The starting design is a 65-residue helical minibinder set against a DUF1064 domain-containing protein. All structures and binding outcomes here come from computation, not measurement.

Target sequence: MRRSKSGGHLALGRLKAGQMNRTEAAYADRLRALEHAGEIQWHRFEGIKLRLADSTFYTPDFAVMAADGVMEMHEVKGFWQDDARAKIKIAAAQYPFRFIAVRVKAKKEGGGWDVEEF

Starting binder: DPEKQVREAINAAKRTVKGYSPDGKIDMMKEFVDSFNNFSKEEKKLAKKLEKEYIKKVKKEKAAQ

Predicted structure:
Amino acid sequence: MRRSKSGGHLALGRLKAGQMNRTEAAYADRLRALEHAGEIQWHRFEGIKLRLADSTFYTPDFAVMAADGVMEMHEVKGFWQDDARAKIKIAAAQYPFRFIAVRVKAKKEGGGWDVEEF
Amino acid sequence: DPEKQVREAINAAKRTVKGYSPDGKIDMMKEFVDSFNNFSKEEKKLAKKLEKEYIKKVKKEKAAQ
Repeated sequence: MRRSKSGGHLALGRLKAGQMNRTEAAYADRLRALEHAGEIQWHRFEGIKLRLADSTFYTPDFAVMAADGVMEMHEVKGFWQDDARAKIKIAAAQYPFRFIAVRVKAKKEGGGWDVEEF
Repeated sequence: DPEKQVREAINAAKRTVKGYSPDGKIDMMKEFVDSFNNFSKEEKKLAKKLEKEYIKKVKKEKAAQ
């Protein structure tokens, strides 16, 4: 597992609003490559903020326009937590988009990204 | 092209609600346009314009039933 220059604690929410953590930035690089290759039409970091209930919102990490014209919401998971999965499940039950969580795979797992669909 | 992205997002929403009742189409489209977040003021203005055009069309179709 690669370490950041300052250790692994940057994912703990010290970033400014609208700023990507390192894992999200890596996934954005993958989405950018897919977009260049024509495998997705476009992506936008935090493009869509979904209302789950009065005063309760969920902003997926990326809004993605798939090649087939279906909109997808991609959530990048640096750490698996039950509350993060709960918001994805609630959103998927209310909105007619594809909801996808991705986790970076360790080098010994072959690298790349694990995908969970909801 | 930012305007293209807005139009494609609205068109995707239209497709995903195609089987909804007229009121359901209107409600979901309003909610979806309100969900635009990391878009410019101009992009959100276009989304709102396209929302209004869609709702007008859906209301015409409903009234024709």

The binder's first helix lies across target Trp42, Met65 and Pro96. Its second helix sets Phe32 against target Ile48, Met71 and Phe97, and pairs Glu31 with target Arg51. Binder residues 35 to 39 then follow the target from Arg44 to Lys49, largely through backbone hydrogen bonds, and Glu43 of the third helix forms a salt bridge with target Arg44.

## Step 1: positions 28 and 37

When Met28 to Leu and Asn37 to Thr are introduced, the predicted complex is far weaker. Leu28 loses methionine's contact with target Tyr95 and Pro96. Thr37 keeps the backbone bond to target Gly47 but gives up the hydrogen bond to Glu46 and the packing against Ile48 and Lys49. Either edit could be responsible.

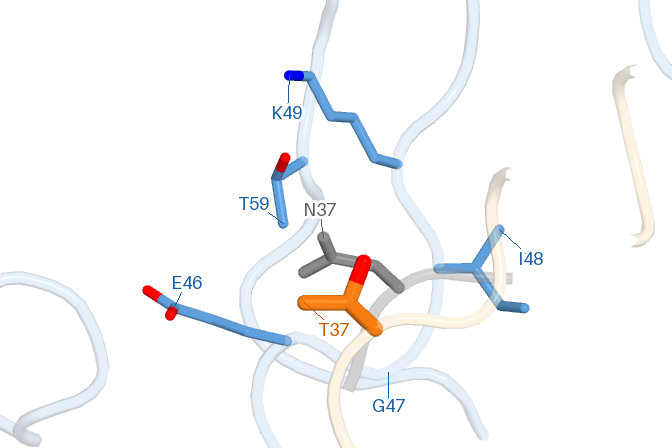
Asn37 to Thr, with the old side chain gray, the new one orange, and target Glu46 to Lys49 and Thr59 blue. Dashes in these pictures mark polar contacts in a single prediction; a bond that most other predictions lack is treated as absent in the text.

## Step 2: position 37

For predicted binding, Asn37 to Leu is very harmful. The binder can no longer be placed with confidence. Leucine is about the size of asparagine, but its branched, nonpolar end may fit poorly where the amide meets the target's Glu46 to Lys49 loop.

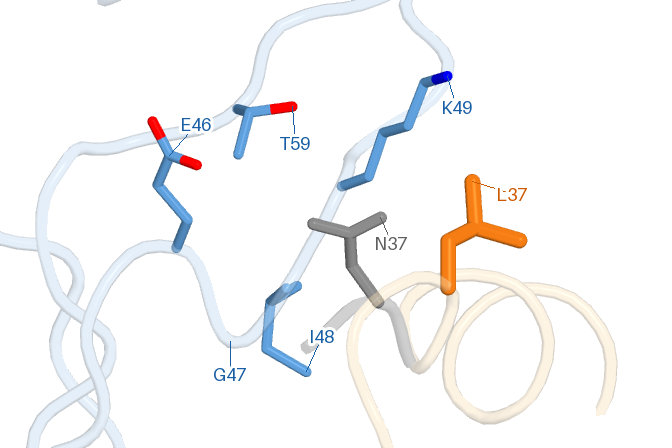
Asn37 to Leu, laid onto the earlier pose beside target Glu46 to Lys49.

## Step 3: position 31

Modelled binding after Glu31 to Pro is far worse than that of the running best. The salt bridge to target Arg51 and the contacts with Tyr95 disappear, and the binder sits differently. Proline also lacks a backbone NH, so it may disturb the second helix.

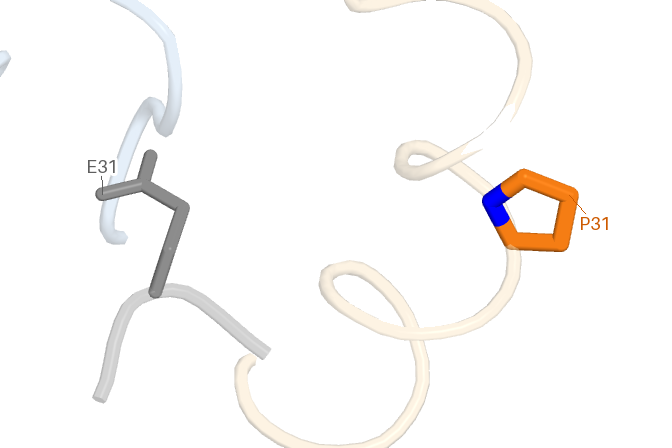
Glu31 to Pro, with the old binder laid onto the new pose.

## Step 4: positions 5 and 43

The binder with Gln5 to Met and Glu43 to Leu is expected to bind far less avidly than the running best. No reliable placement emerges. Both original side chains make polar contacts with target Arg44, so the hydrophobic replacements plausibly leave its charge poorly satisfied, though their effects cannot be separated.

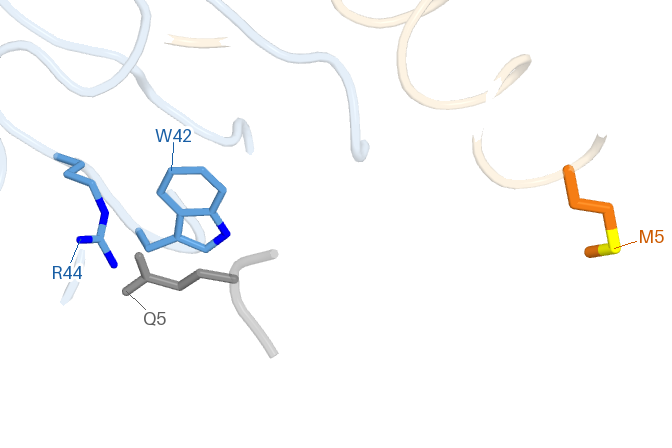
Gln5 to Met, laid onto the earlier pose beside target Trp42 and Arg44.

## Step 5: position 32

With Phe32 to Tyr, the binder is predicted to bind more weakly than the running best. The ring still meets target Met71 and Phe97 but loses Ile48, while binder Ala9 and Met28 slip off target Trp42 and Tyr95, respectively. A hydroxyl is probably hard to accommodate in this hydrophobic patch.

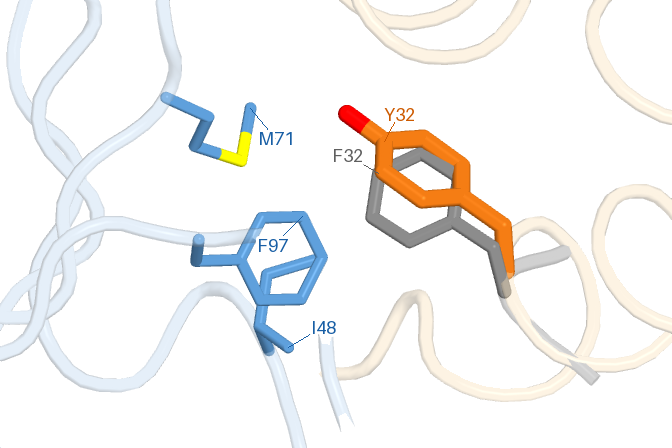
Phe32 to Tyr among target Ile48, Met71 and Phe97.

## Step 6: position 57

When Lys57 to Glu is introduced, the modelled complex is tighter. Neither residue at this third-helix position makes lasting contact with the target, so the contacts do not explain the gain. The charge reversal might act through the binder's own fold or through long-range electrostatics. Glu57 is carried forward.

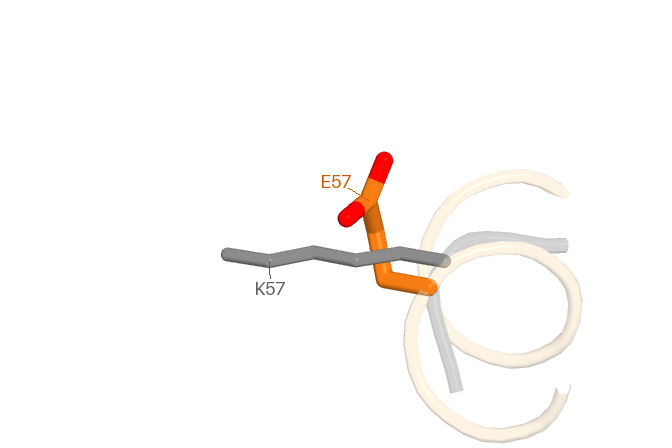
Lys57 to Glu, with no target residue near enough to draw.

## Step 7: position 37

Asn37 to Gly does great harm to predicted binding. The backbone bond to target Gly47 survives, but the contacts with Glu46, Ile48 and Lys49 go, and neighbouring binder Asn38 loses a backbone bond to Gly47. The main chain alone seems insufficient here, and glycine may also loosen the loop.

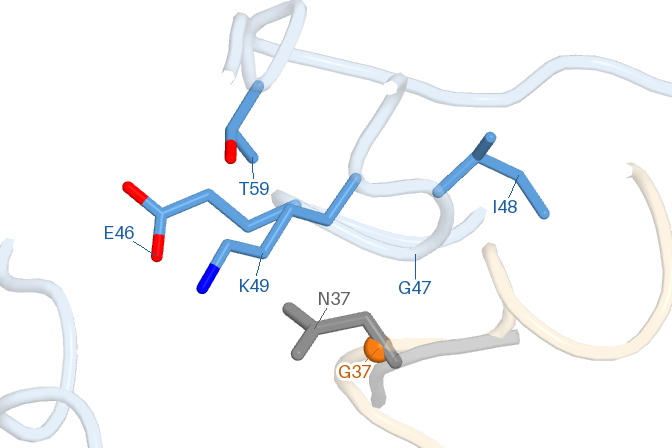
Asn37 to Gly beside target Glu46 to Lys49.

## Step 8: position 8

Computed binding after Glu8 to Asp is better than that of the running best. The shorter acid keeps the hydrogen bond to target Trp42 and now also rests against Trp42 and Met65. Binder Lys4 gains a hydrogen bond to target Gln41 and Ala9 reaches target Met71, although Asn38 loses its bond to target Gly47. The first helix may be settling more snugly. Asp8 is kept.

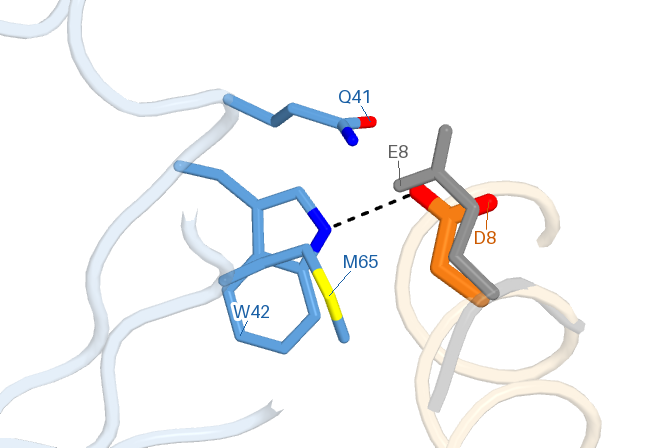
Glu8 to Asp with target Gln41, Trp42 and Met65.

## Step 9: positions 16 and 17

The binder with Thr16 to Ala and Val17 to Ile is expected to bind more avidly than the running best. As before, position 16 lies against target Pro96 and position 17 only grazes it. Binder Ala13 now reaches target Phe97, while Ala9 and Phe32 lose target Met71. Alanine favors a helix more than threonine does, which may help, but neither edit is tested alone. Both are carried forward.

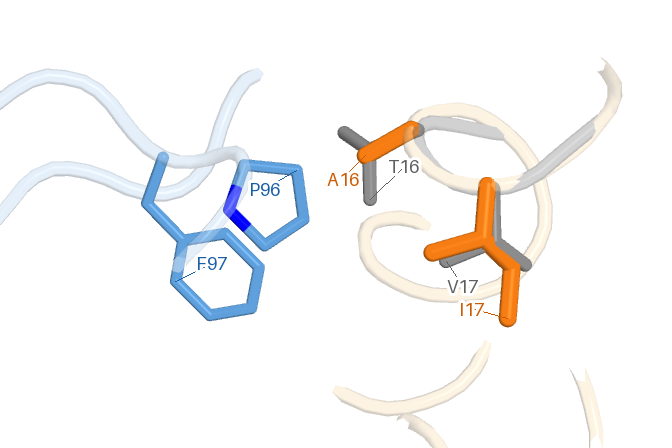
Thr16 to Ala and Val17 to Ile near target Pro96 and Phe97.

## Step 10: positions 5 and 38

With Gln5 to Trp and Asn38 to Tyr, the binder is predicted to bind more weakly than the running best. Trp5 lies against target Trp42 and Arg44 but lacks glutamine's hydrogen bond to the arginine. Tyr38 merely brushes Arg44, whereas Asn38 hydrogen-bonds along target Arg44 to Gly47. Between them, the two rings seem to cost more in polar contacts than they return in packing.

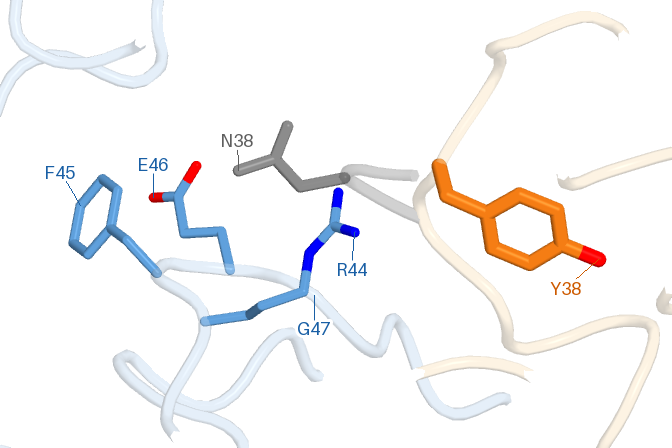
Asn38 to Tyr beside target Arg44 to Gly47.

## Step 11: positions 37 and 43

When Asn37 to Tyr and Glu43 to Ser are introduced, the predicted complex is about as tight as before. Tyr37 trades the hydrogen bond to target Glu46 for packing, and retains Gly47, Ile48 and Lys49. Ser43 loses the salt bridge to target Arg44. Either that bridge is dispensable or the tyrosine compensates.

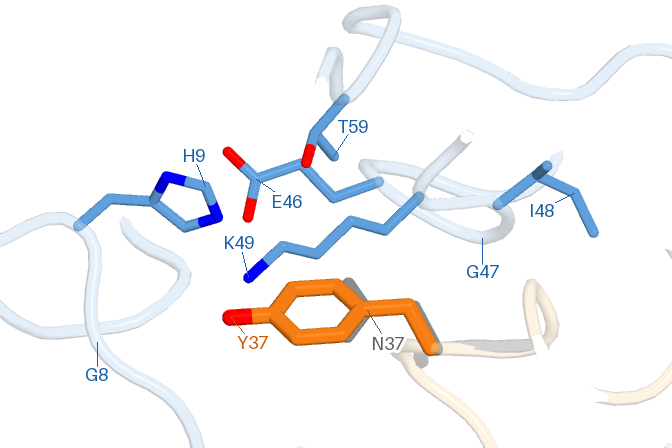
Asn37 to Tyr with target Gly8, His9 and Glu46 to Lys49.

## Step 12: position 37

For predicted binding, Asn37 to Tyr alone is inconsequential. The ring again lies along target Glu46, Ile48 and Lys49, apparently standing in for asparagine. Since it brings no clear gain by itself, losing the Glu43 salt bridge in the previous step probably costs little.

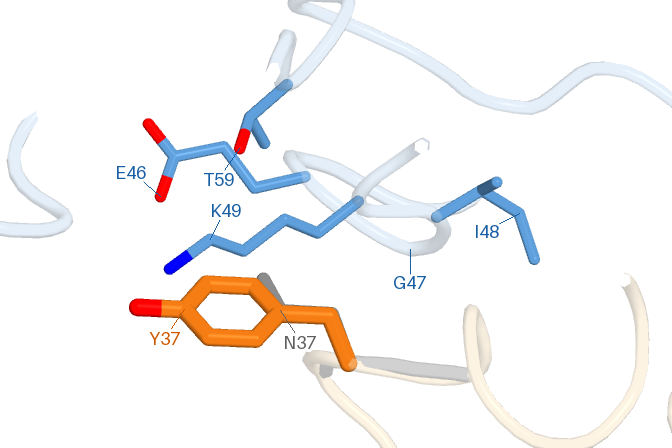
Asn37 to Tyr beside target Glu46 to Lys49 and Thr59.

## Step 13: position 35

Modelled binding after Ser35 to Glu is far worse than that of the running best, and the binder's placement becomes uncertain. Ser35 bonds backbone to backbone with target Lys49. Glutamate could do that in principle, so the likelier trouble is a long, charged side chain where the two chains approach closely.

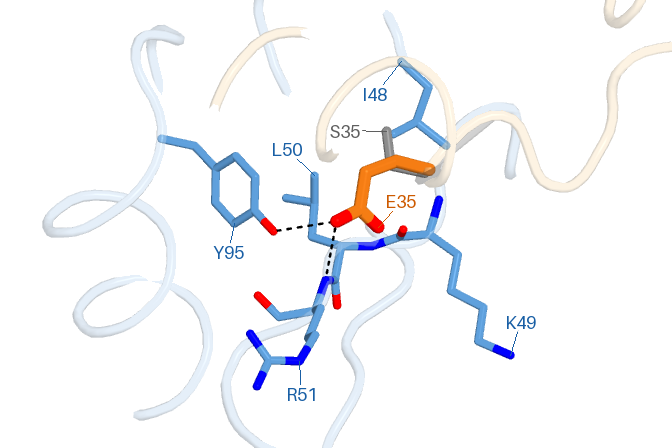
Ser35 to Glu with target Ile48 to Arg51 and Tyr95.

## Step 14: position 19

The binder with Gly19 to Asp is expected to bind about as avidly as the running best. This loop position has no persistent target contact in either form, and it seems to tolerate the added charge.

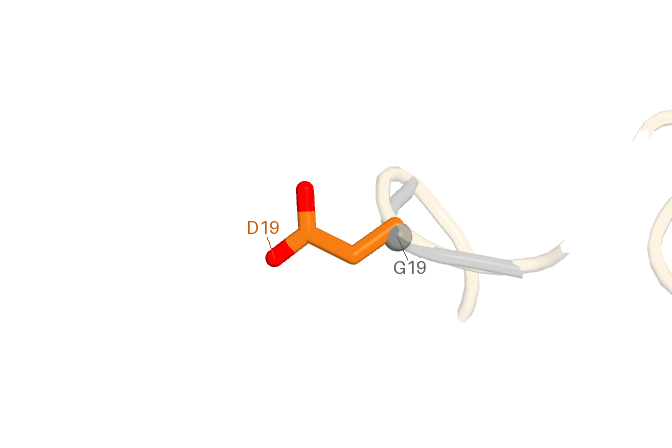
Gly19 to Asp, with no target residue near enough to draw.

## Step 15: position 13

With Ala13 to Val, the binder is predicted to bind about as strongly as the running best. Both side chains touch target Phe97, and binder Ala9 regains target Met71. There appears to be room for a little more bulk, but no reward for it.

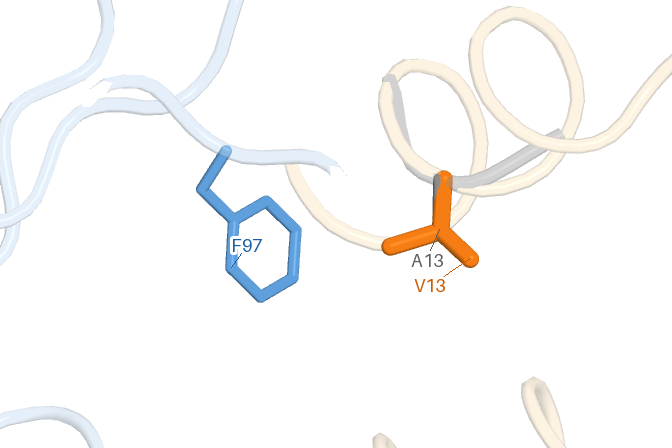
Ala13 to Val beside target Phe97.

## Step 16: positions 20 and 37

When Tyr20 to Trp and Asn37 to Asp are introduced, modelled binding is essentially unchanged. Trp20 rests on target Pro96, which the tyrosine only skims. Asp37 keeps target Gly47 and Lys49 but loses Glu46 and Ile48. A gain may offset a loss, or both effects may be small.

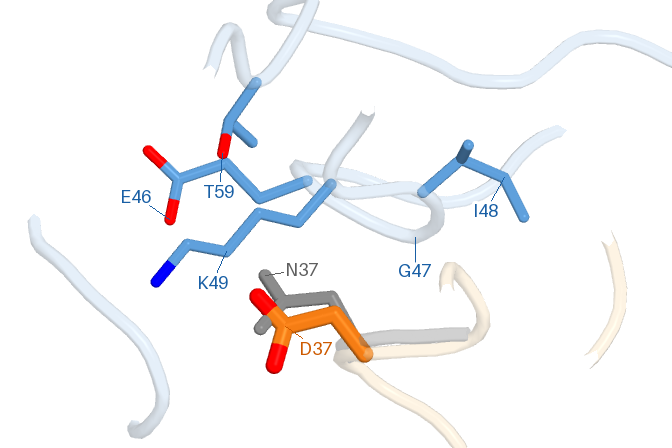
Asn37 to Asp beside target Glu46 to Lys49.

## Step 17: position 39

Phe39 to Tyr makes little difference to predicted binding. Either ring lies against target Arg44 and Gly47. These surroundings are more polar than those of binder Phe32, which may be why a hydroxyl is accepted here.

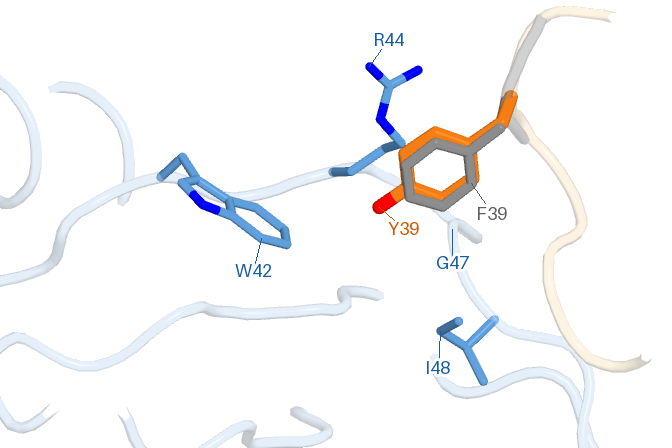
Phe39 to Tyr with target Trp42, Arg44, Gly47 and Ile48.

## Step 18: position 8

Computed binding after Asp8 to Gly is on par with that of the running best. Glycine loses target Trp42 and hardly reaches Met65, and binder Lys4 and Ala13 lose their target contacts too. Those losses do not explain an even result. Perhaps the earlier gain at this position owes more to removing glutamate than to aspartate's own contacts.

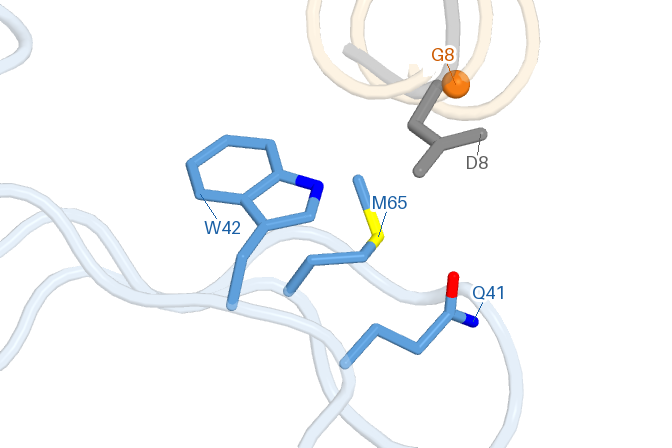
Asp8 to Gly with target Gln41, Trp42 and Met65.

## The overall best and what the target wants

The best design is the one from step 9, carrying Glu8 to Asp, Thr16 to Ala, Val17 to Ile and Lys57 to Glu. It is predicted to bind far better than the start, with a confidently modelled interface.

Final binder: DPEKQVRDAINAAKRAIKGYSPDGKIDMMKEFVDSFNNFSKEEKKLAKKLEKEYIKEVKKEKAAQ

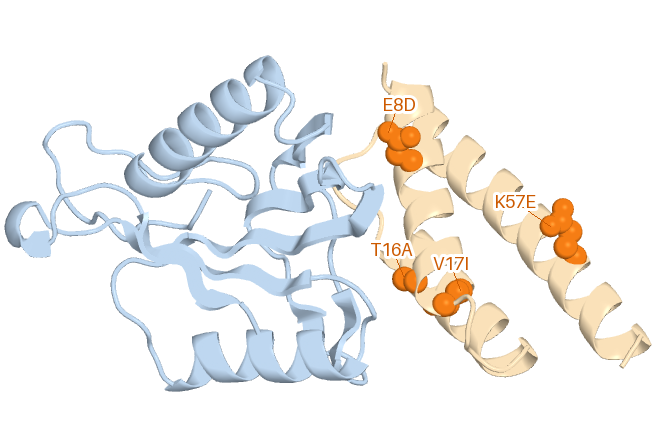
The final complex, with the target pale blue, the binder pale orange and side chains that differ from the start as orange spheres.

The predictions favor a binder that follows the target's Arg44 to Lys49 stretch closely, with a small serine at 35 and asparagines at 37 and 38. Position 37 also accepts tyrosine, and aspartate at least alongside Trp20. The tolerated residues all keep contact with target Lys49, though these substitutes are tested in a later design than leucine, glycine and threonine. On the second helix, the predictions favor Glu31 facing target Arg51 and an unsubstituted Phe32 against target Ile48 and Phe97.

On the first helix, they favor a residue shorter than glutamate at 8, and Ala16 with Ile17 near target Pro96. Gln5 and Met28 are sensible to retain, although the evidence, as for Asn38, comes only from paired edits. Glu57 is favored away from the interface, and positions 13, 19, 39 and probably 43 allow some latitude. The changes to avoid are proline at 31, tyrosine at 32, glutamate at 35, leucine or glycine at 37, and hydrophobic replacements at both 5 and 43, the polar side chains that meet target Arg44.